Student: The target is an HMA domain-containing protein from a marine metagenome.

Its sequence: MNQILYVFLLFSIAGCGIPETFLGSSNPNIYTEKIDLPTVQCSACQQTITEGLKELEGVQTTYVNLNEEKVLVKYDKTRITLGDLKQTIGKLGYQAGDAPADEEAYNNLPGCCKLPEDR

The starting minibinder: SSSDEDDDELMIAVFEAASEMMAAMGRDDPKEIQKVVDEAMKIIKETGNKDAIREIVLRIILSS

Computed backbone of the complex, before any changes:
Amino acid sequence: MNQILYVFLLFSIAGCGIPETFLGSSNPNIYTEKIDLPTVQCSACQQTITEGLKELEGVQTTYVNLNEEKVLVKYDKTRITLGDLKQTIGKLGYQAGDAPADEEAYNNLPGCCKLPEDR
Amino acid sequence: SSSDEDDDELMIAVFEAASEMMAAMGRDDPKEIQKVVDEAMKIIKETGNKDAIREIVLRIILSS
Repeated sequence: MNQILYVFLLFSIAGCGIPETFLGSSNPNIYTEKIDLPTVQCSACQQTITEGLKELEGVQTTYVNLNEEKVLVKYDKTRITLGDLKQTIGKLGYQAGDAPADEEAYNNLPGCCKLPEDR
Repeated sequence: SSSDEDDDELMIAVFEAASEMMAAMGRDDPKEIQKVVDEAMKIIKETGNKDAIREIVLRIILSS
């Protein structure tokens, strides 16, 4: 017995555990940012912002929290920037952090999405 | 790493789990999902168990 021509190097495979990163892949280019939405008022605002951001290439997850007046965005920083996210929200008529809302877009929002002084 | 950034990453992970599980049940109301997220965040912060997101979220969903 006598099969000396086997490769013992196959045993070197046994020392490597597969990390459980497959479900929540840790991509270093994916960032989570919080953007203040000081002018958001109602659930219609929430849907508009969520849909507007989800259309952008590189945005994975959008969570608008009405009670805290903020949006959390998970995005690929190589495809889109924080500035692009804020500009998009501004084009929808909402202030995004310090970035102002587009005035025409704001004026076209439903009354529940406007500040009380503008209704 | 600041605690605010850790909270933001935790909250979006909780939301991802909640929205996925609830959508599979035909429950896609944003207000209902937000309530589940808020309750799960409270439990995780009280227990310090960030590794049990899906179990905590599922327990809340099944008890509602």

Tutor: All structures and binding changes here are computed predictions, not measurements.

Student: The first variant is E16D in the binder. What does E16 touch, and what happens?

Tutor: E16, on helix 1, rests against the target's T61, hydrogen-bonds to it and forms a salt bridge with K74. Predicted affinity is lower with aspartate, so the starting design remains the reference, the design each new variant is built on and compared with. D16 only grazes both partners, probably because it keeps the charge but is one carbon shorter.

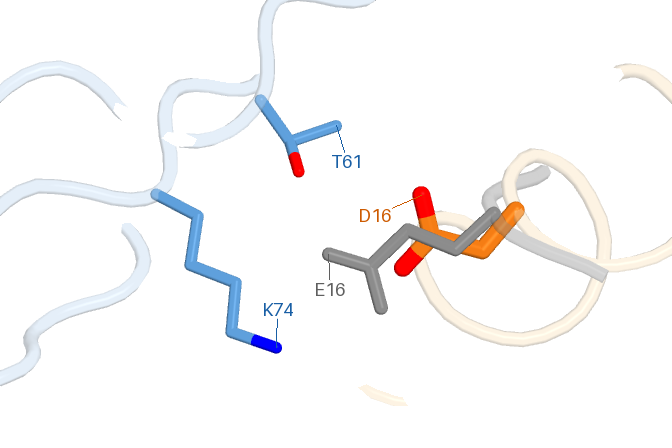
E16D, with the old side chain gray, the new one orange and target residues T61 and K74 blue. Only one of the repeated predictions is pictured each time, with dashes for its possible hydrogen bonds; the text counts only contacts that most of the models share.

Student: What about D8N, F15S and Q34M together?

Tutor: On helix 1, D8 lies against the target's K34 and L72, and F15 against T61 and Y63. Q34, on helix 2, skims the target's Q46 and Y63 through N67. The calculation strongly disfavors this variant and finds no reliable placement for it. Losing the aromatic ring is a plausible cause, but the three effects can't be separated.

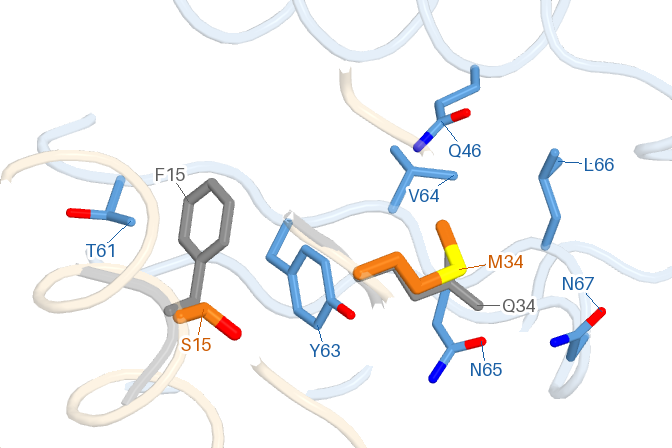
Q34M and F15S overlaid on the reference pose, with target residues Q46, T61 and Y63 through N67.

Student: And E16L, Q34N and I44V?

Tutor: E16 holds the target's T61 and K74, Q34 makes only glancing contacts, and I44 on helix 2 has no steady target partner. Predicted affinity is far lower, and the pose is too uncertain to read. Leucine can't supply E16's hydrogen bond or salt bridge, which may contribute.

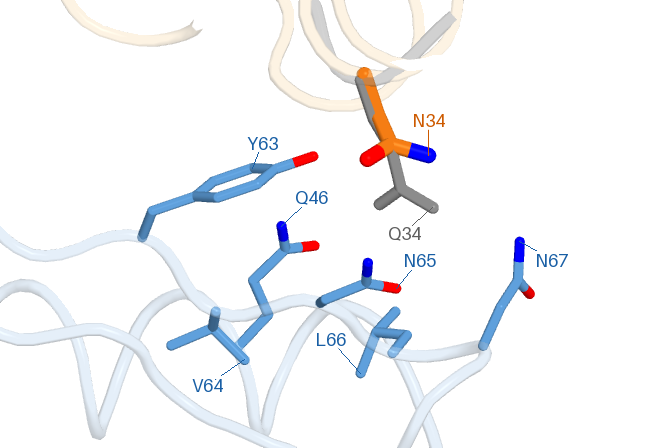
Q34N overlaid on the reference pose, with target residues Q46 and Y63 through N67.

Student: What does F15E do alone?

Tutor: It replaces the ring lying on the target's T61 and Y63. This is predicted to be very harmful, and no dependable pose emerges. That patch seems to need a large nonpolar partner, whereas glutamate is costly to take out of water.

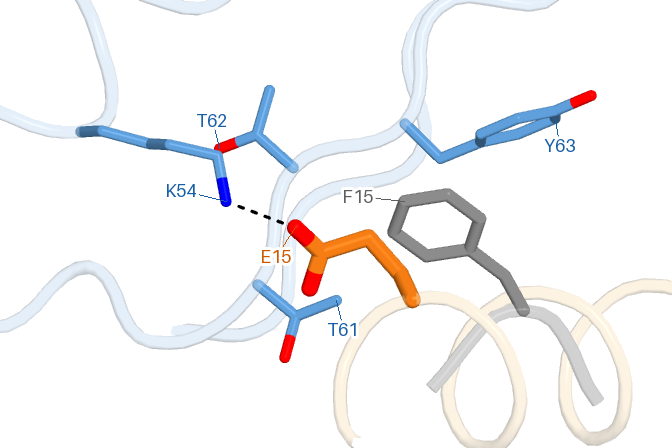
F15E with target residues K54, T61, T62 and Y63.

Student: How about M11E?

Tutor: M11, on helix 1, sits against the target's Y63 and L72. Predicted affinity is higher, and this variant becomes the reference. E11 keeps both contacts and adds a salt bridge to the target's K70, which may outweigh the like charge of nearby E68. The binder's E9 also settles against target T32.

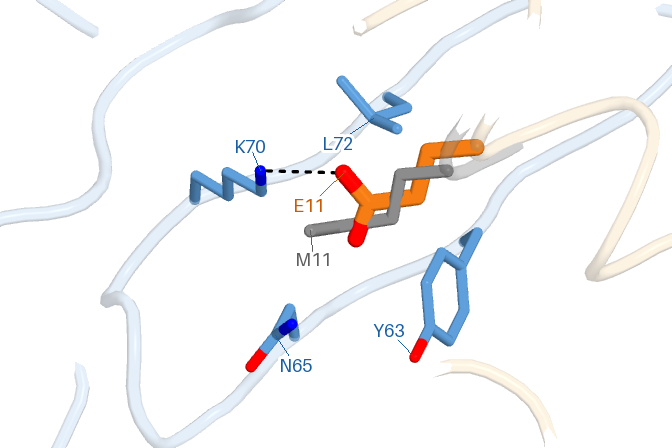
M11E with target residues Y63, N65, K70 and L72.

Student: What happens with E9A?

Tutor: E9, on helix 1, makes that contact with target T32. Predicted affinity is about the same, so the reference keeps E9. Alanine hardly reaches T32, suggesting the contact is worth little.

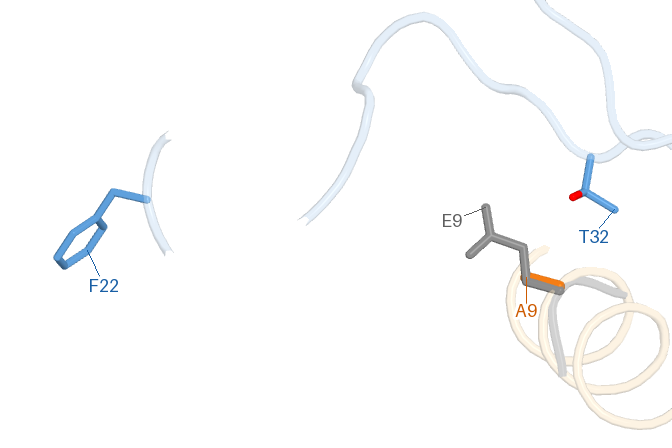
E9A with target residues F22 and T32.

Student: And P30H?

Tutor: P30, on helix 2, just brushes the target's Q46. The replacement is favored by the calculation and joins E11 in the reference. H30 lies against the target's Q46 and Y63 and hydrogen-bonds to Q46 and the backbone of V64. A ring with polar nitrogens likely suits a site offering both an aromatic neighbor and hydrogen-bond partners.

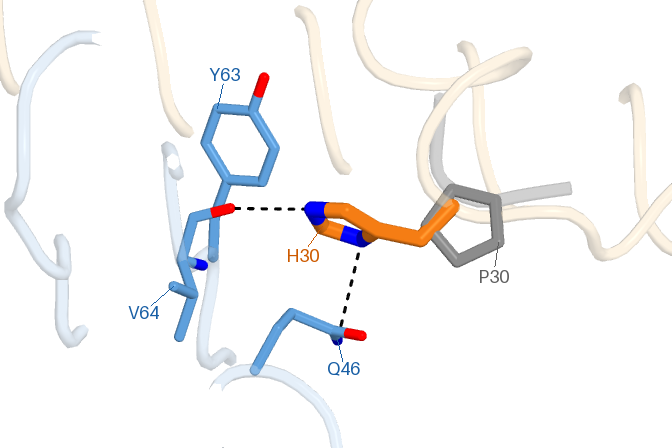
P30H with target residues Q46, Y63 and V64.

Student: What comes of E11V, F15Y and E16K?

Tutor: In the reference, E11 meets the target's Y63, L72 and K70 and now hydrogen-bonds to N65. F15 covers target T61 and Y63, while E16 engages T61 and K74. Predicted affinity is much lower. V11 and Y15 keep their positions' packing, but E11's polar links are gone and K16 has no steady partner, perhaps because the target's K74 repels it. The binder shifts, and H30 loses its hydrogen bond to Q46, although D8 gains a salt bridge to target K34. No single replacement can be blamed.

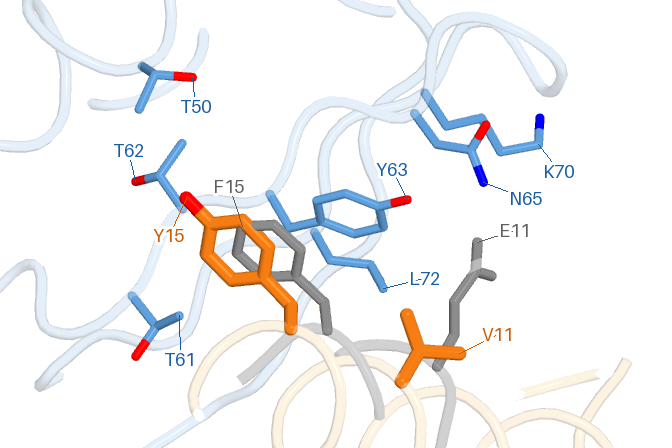
E11V and F15Y with target residues T50, T61, T62, Y63, N65, K70 and L72.

Student: How does F15E fare with E11 and H30 present?

Tutor: F15 still rests on the target's T61 and Y63. The calculation strongly disfavors the replacement here too. E15 retains only Y63, while H30 loses its hydrogen bonds and moves onto target Q47 and T50. Q34 gains a hydrogen bond to target Q46, apparently too little to compensate. The phenyl ring may help seat both helices.

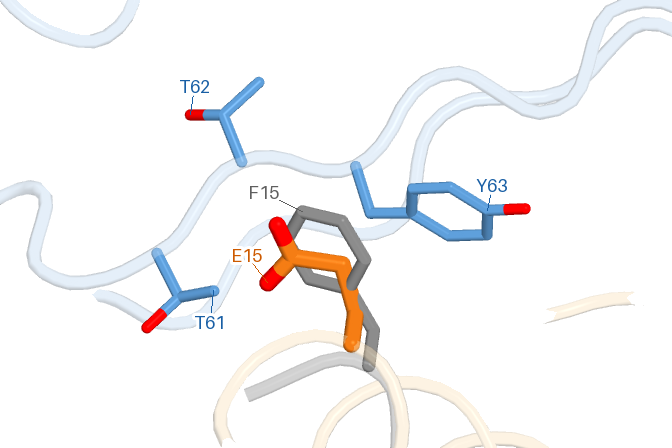
F15E with target residues T61, T62 and Y63.

Student: What about K50V?

Tutor: The binder's K50 lies in a loop and has no lasting target contact. The replacement is predicted to be harmless, but brings no gain and isn't kept. Valine doesn't engage the target either, which probably explains why.

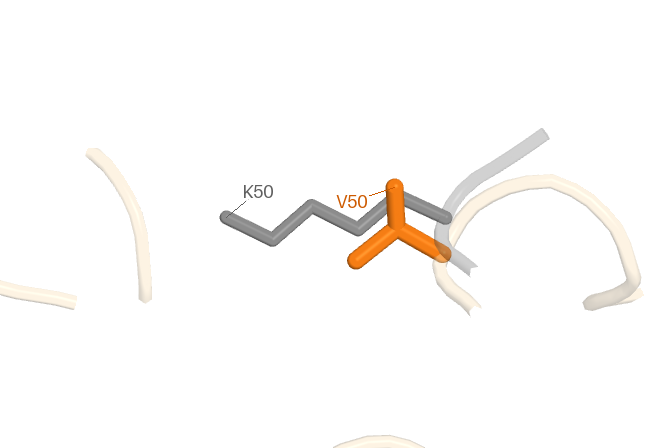
K50V, with no target residue close enough to draw.

Student: And A13R?

Tutor: A13 is on helix 1 but has no steady partner on the target. Predicted affinity is essentially unchanged, and the reference stands. Even the long arginine finds no lasting contact, so this position likely points away from the interface.

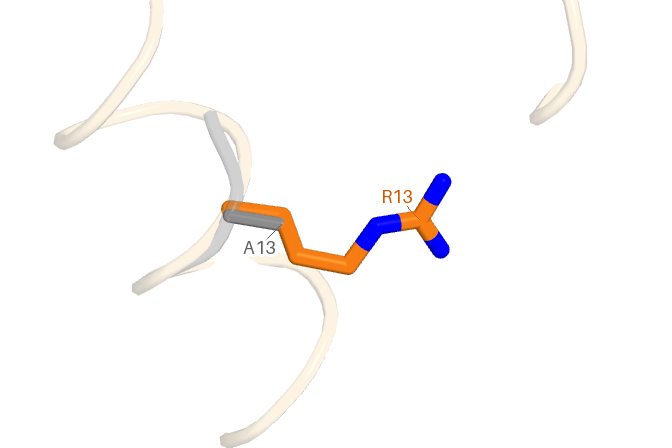
A13R, with no target residue near enough to show.

Student: What if E9R, E11I and A13R come together?

Tutor: E9 touches target T32, and A13 has no partner. E11 lies on the target's Y63 and L72 and links to N65 and K70, close to E68. The calculation favors this variant, and all three replacements enter the reference. I11 keeps Y63 and L72, R9 only grazes T32, and R13 stays free. D8 gains a salt bridge to target K34, while I12 loses target T32 and V73. Nonpolar packing without repulsion from E68 may repay the lost polar links, but this variant alone can't assign credit.

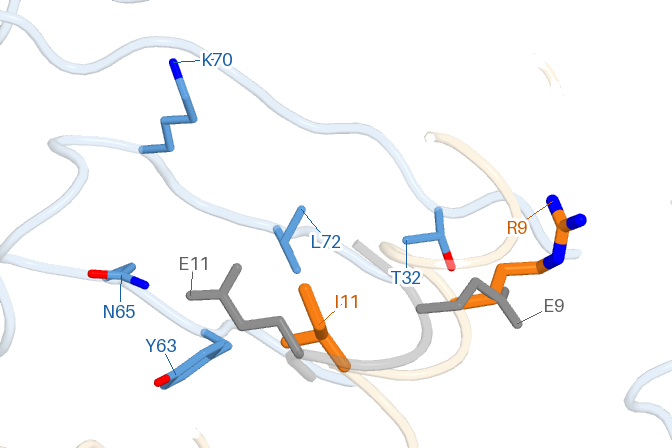
E11I and E9R with target residues T32, Y63, N65, K70 and L72.

Student: How do R9W, F15L and K31E fare?

Tutor: R9 skims target T32, F15 covers T61 and Y63, and K31 on helix 2 leans on target L66. Together the replacements are predicted to be very harmful. The binder docks differently, with W9 free, L15 on the target's T61, Y63 and L72, and E31 near its E51. Charge repulsion or the loss of the flat ring could be responsible.

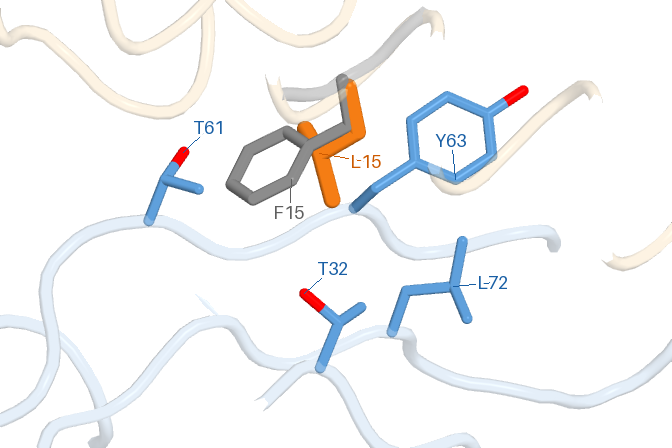
F15L, with the reference binder overlaid on the variant's pose beside target residues T32, T61, Y63 and L72.

Student: And D8N, I11F and H30F?

Tutor: D8 pairs with the target's K34 and touches L72, and I11 sits on Y63 and L72. H30 hydrogen-bonds to target Q46 and V64 and contacts Y63 and L66. Predicted affinity is far lower, with no trustworthy pose. Asparagine lacks the charge, F30 can't make histidine's hydrogen bonds, and F11 may be too bulky. Any of these could matter.

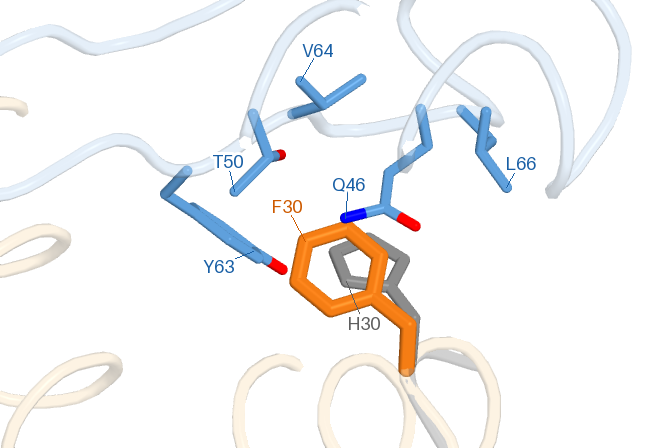
H30F overlaid on the reference pose, with target residues Q46, T50, Y63, V64 and L66.

Student: What about D6E, I11E and K31Q?

Tutor: D6, on helix 1, has no steady contact. I11 rests on the target's Y63 and L72, and K31 on its L66. This set is heavily disfavored by the calculation. In the altered pose, E6 stays free, E11 keeps the packing and links to target N65 and K70, and Q31 hydrogen-bonds to target Q46. These added contacts don't explain the decline.

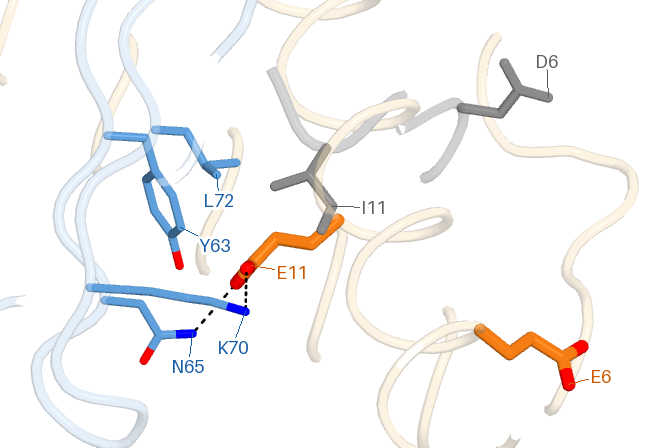
I11E and D6E with target residues Y63, N65, K70 and L72.

Student: What does I11E do by itself?

Tutor: It replaces only the isoleucine on the target's Y63 and L72. Predicted affinity is much lower, so I11 stays. The binder adopts a different pose, although E11 touches both residues, hydrogen-bonds to N65 and forms a salt bridge with K70. Glutamate is favored over methionine in the starting design, so its value seems to depend on context. With R9 and R13 present, isoleucine is strongly preferred, for reasons the contacts don't reveal.

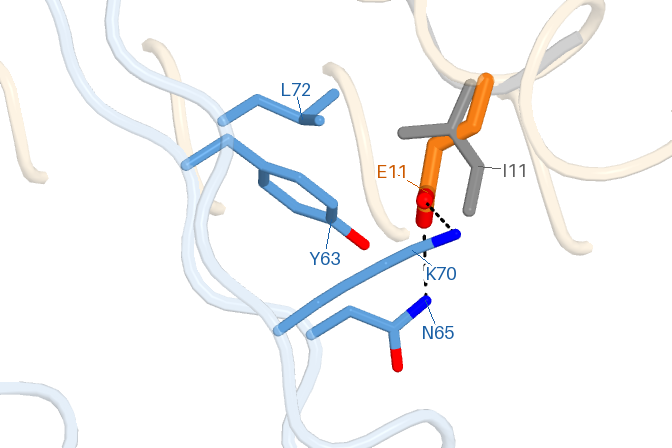
I11E, with the reference binder overlaid on the variant's pose beside target residues Y63, N65, K70 and L72.

Student: Which design comes out best overall?

Tutor: The one carrying E9R, M11I, A13R and P30H, whose predicted affinity is far higher than the starting design's and whose interface is modelled with confidence.

Its sequence: SSSDEDDDRLIIRVFEAASEMMAAMGRDDHKEIQKVVDEAMKIIKETGNKDAIREIVLRIILSS

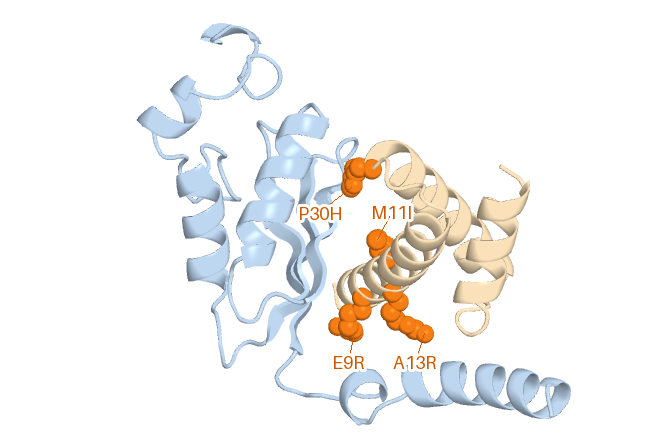
The final complex, with the target pale blue, the binder pale orange and side chains that differ from the start as orange spheres.

Student: So what does this target want from a binder?

Tutor: The predictions favor nonpolar side chains over the target's strand residues T61, Y63 and L72, supplied by the binder's I11, I12, F15 and V37. Phenylalanine is the preferred residue among those tried at 15, as is isoleucine at 11 in the final background. Acidic residues flank this patch, with D8 pairing with target K34 and E16 long enough to reach target T61 and K74.

On helix 2, they favor histidine at 30, a ring that can hydrogen-bond to the target's Q46 and V64 backbone. Beside it, K31 leans on target L66, and Q34 hydrogen-bonds to target N65 and the L66 backbone.

The calculation disfavors glutamate at 15, shortening E16, and glutamate at 11 in the final design, while binder positions 9, 13 and 50 tolerate the single replacements tried. An extra salt bridge or hydrogen bond doesn't ensure higher predicted affinity, particularly when the pose changes with it.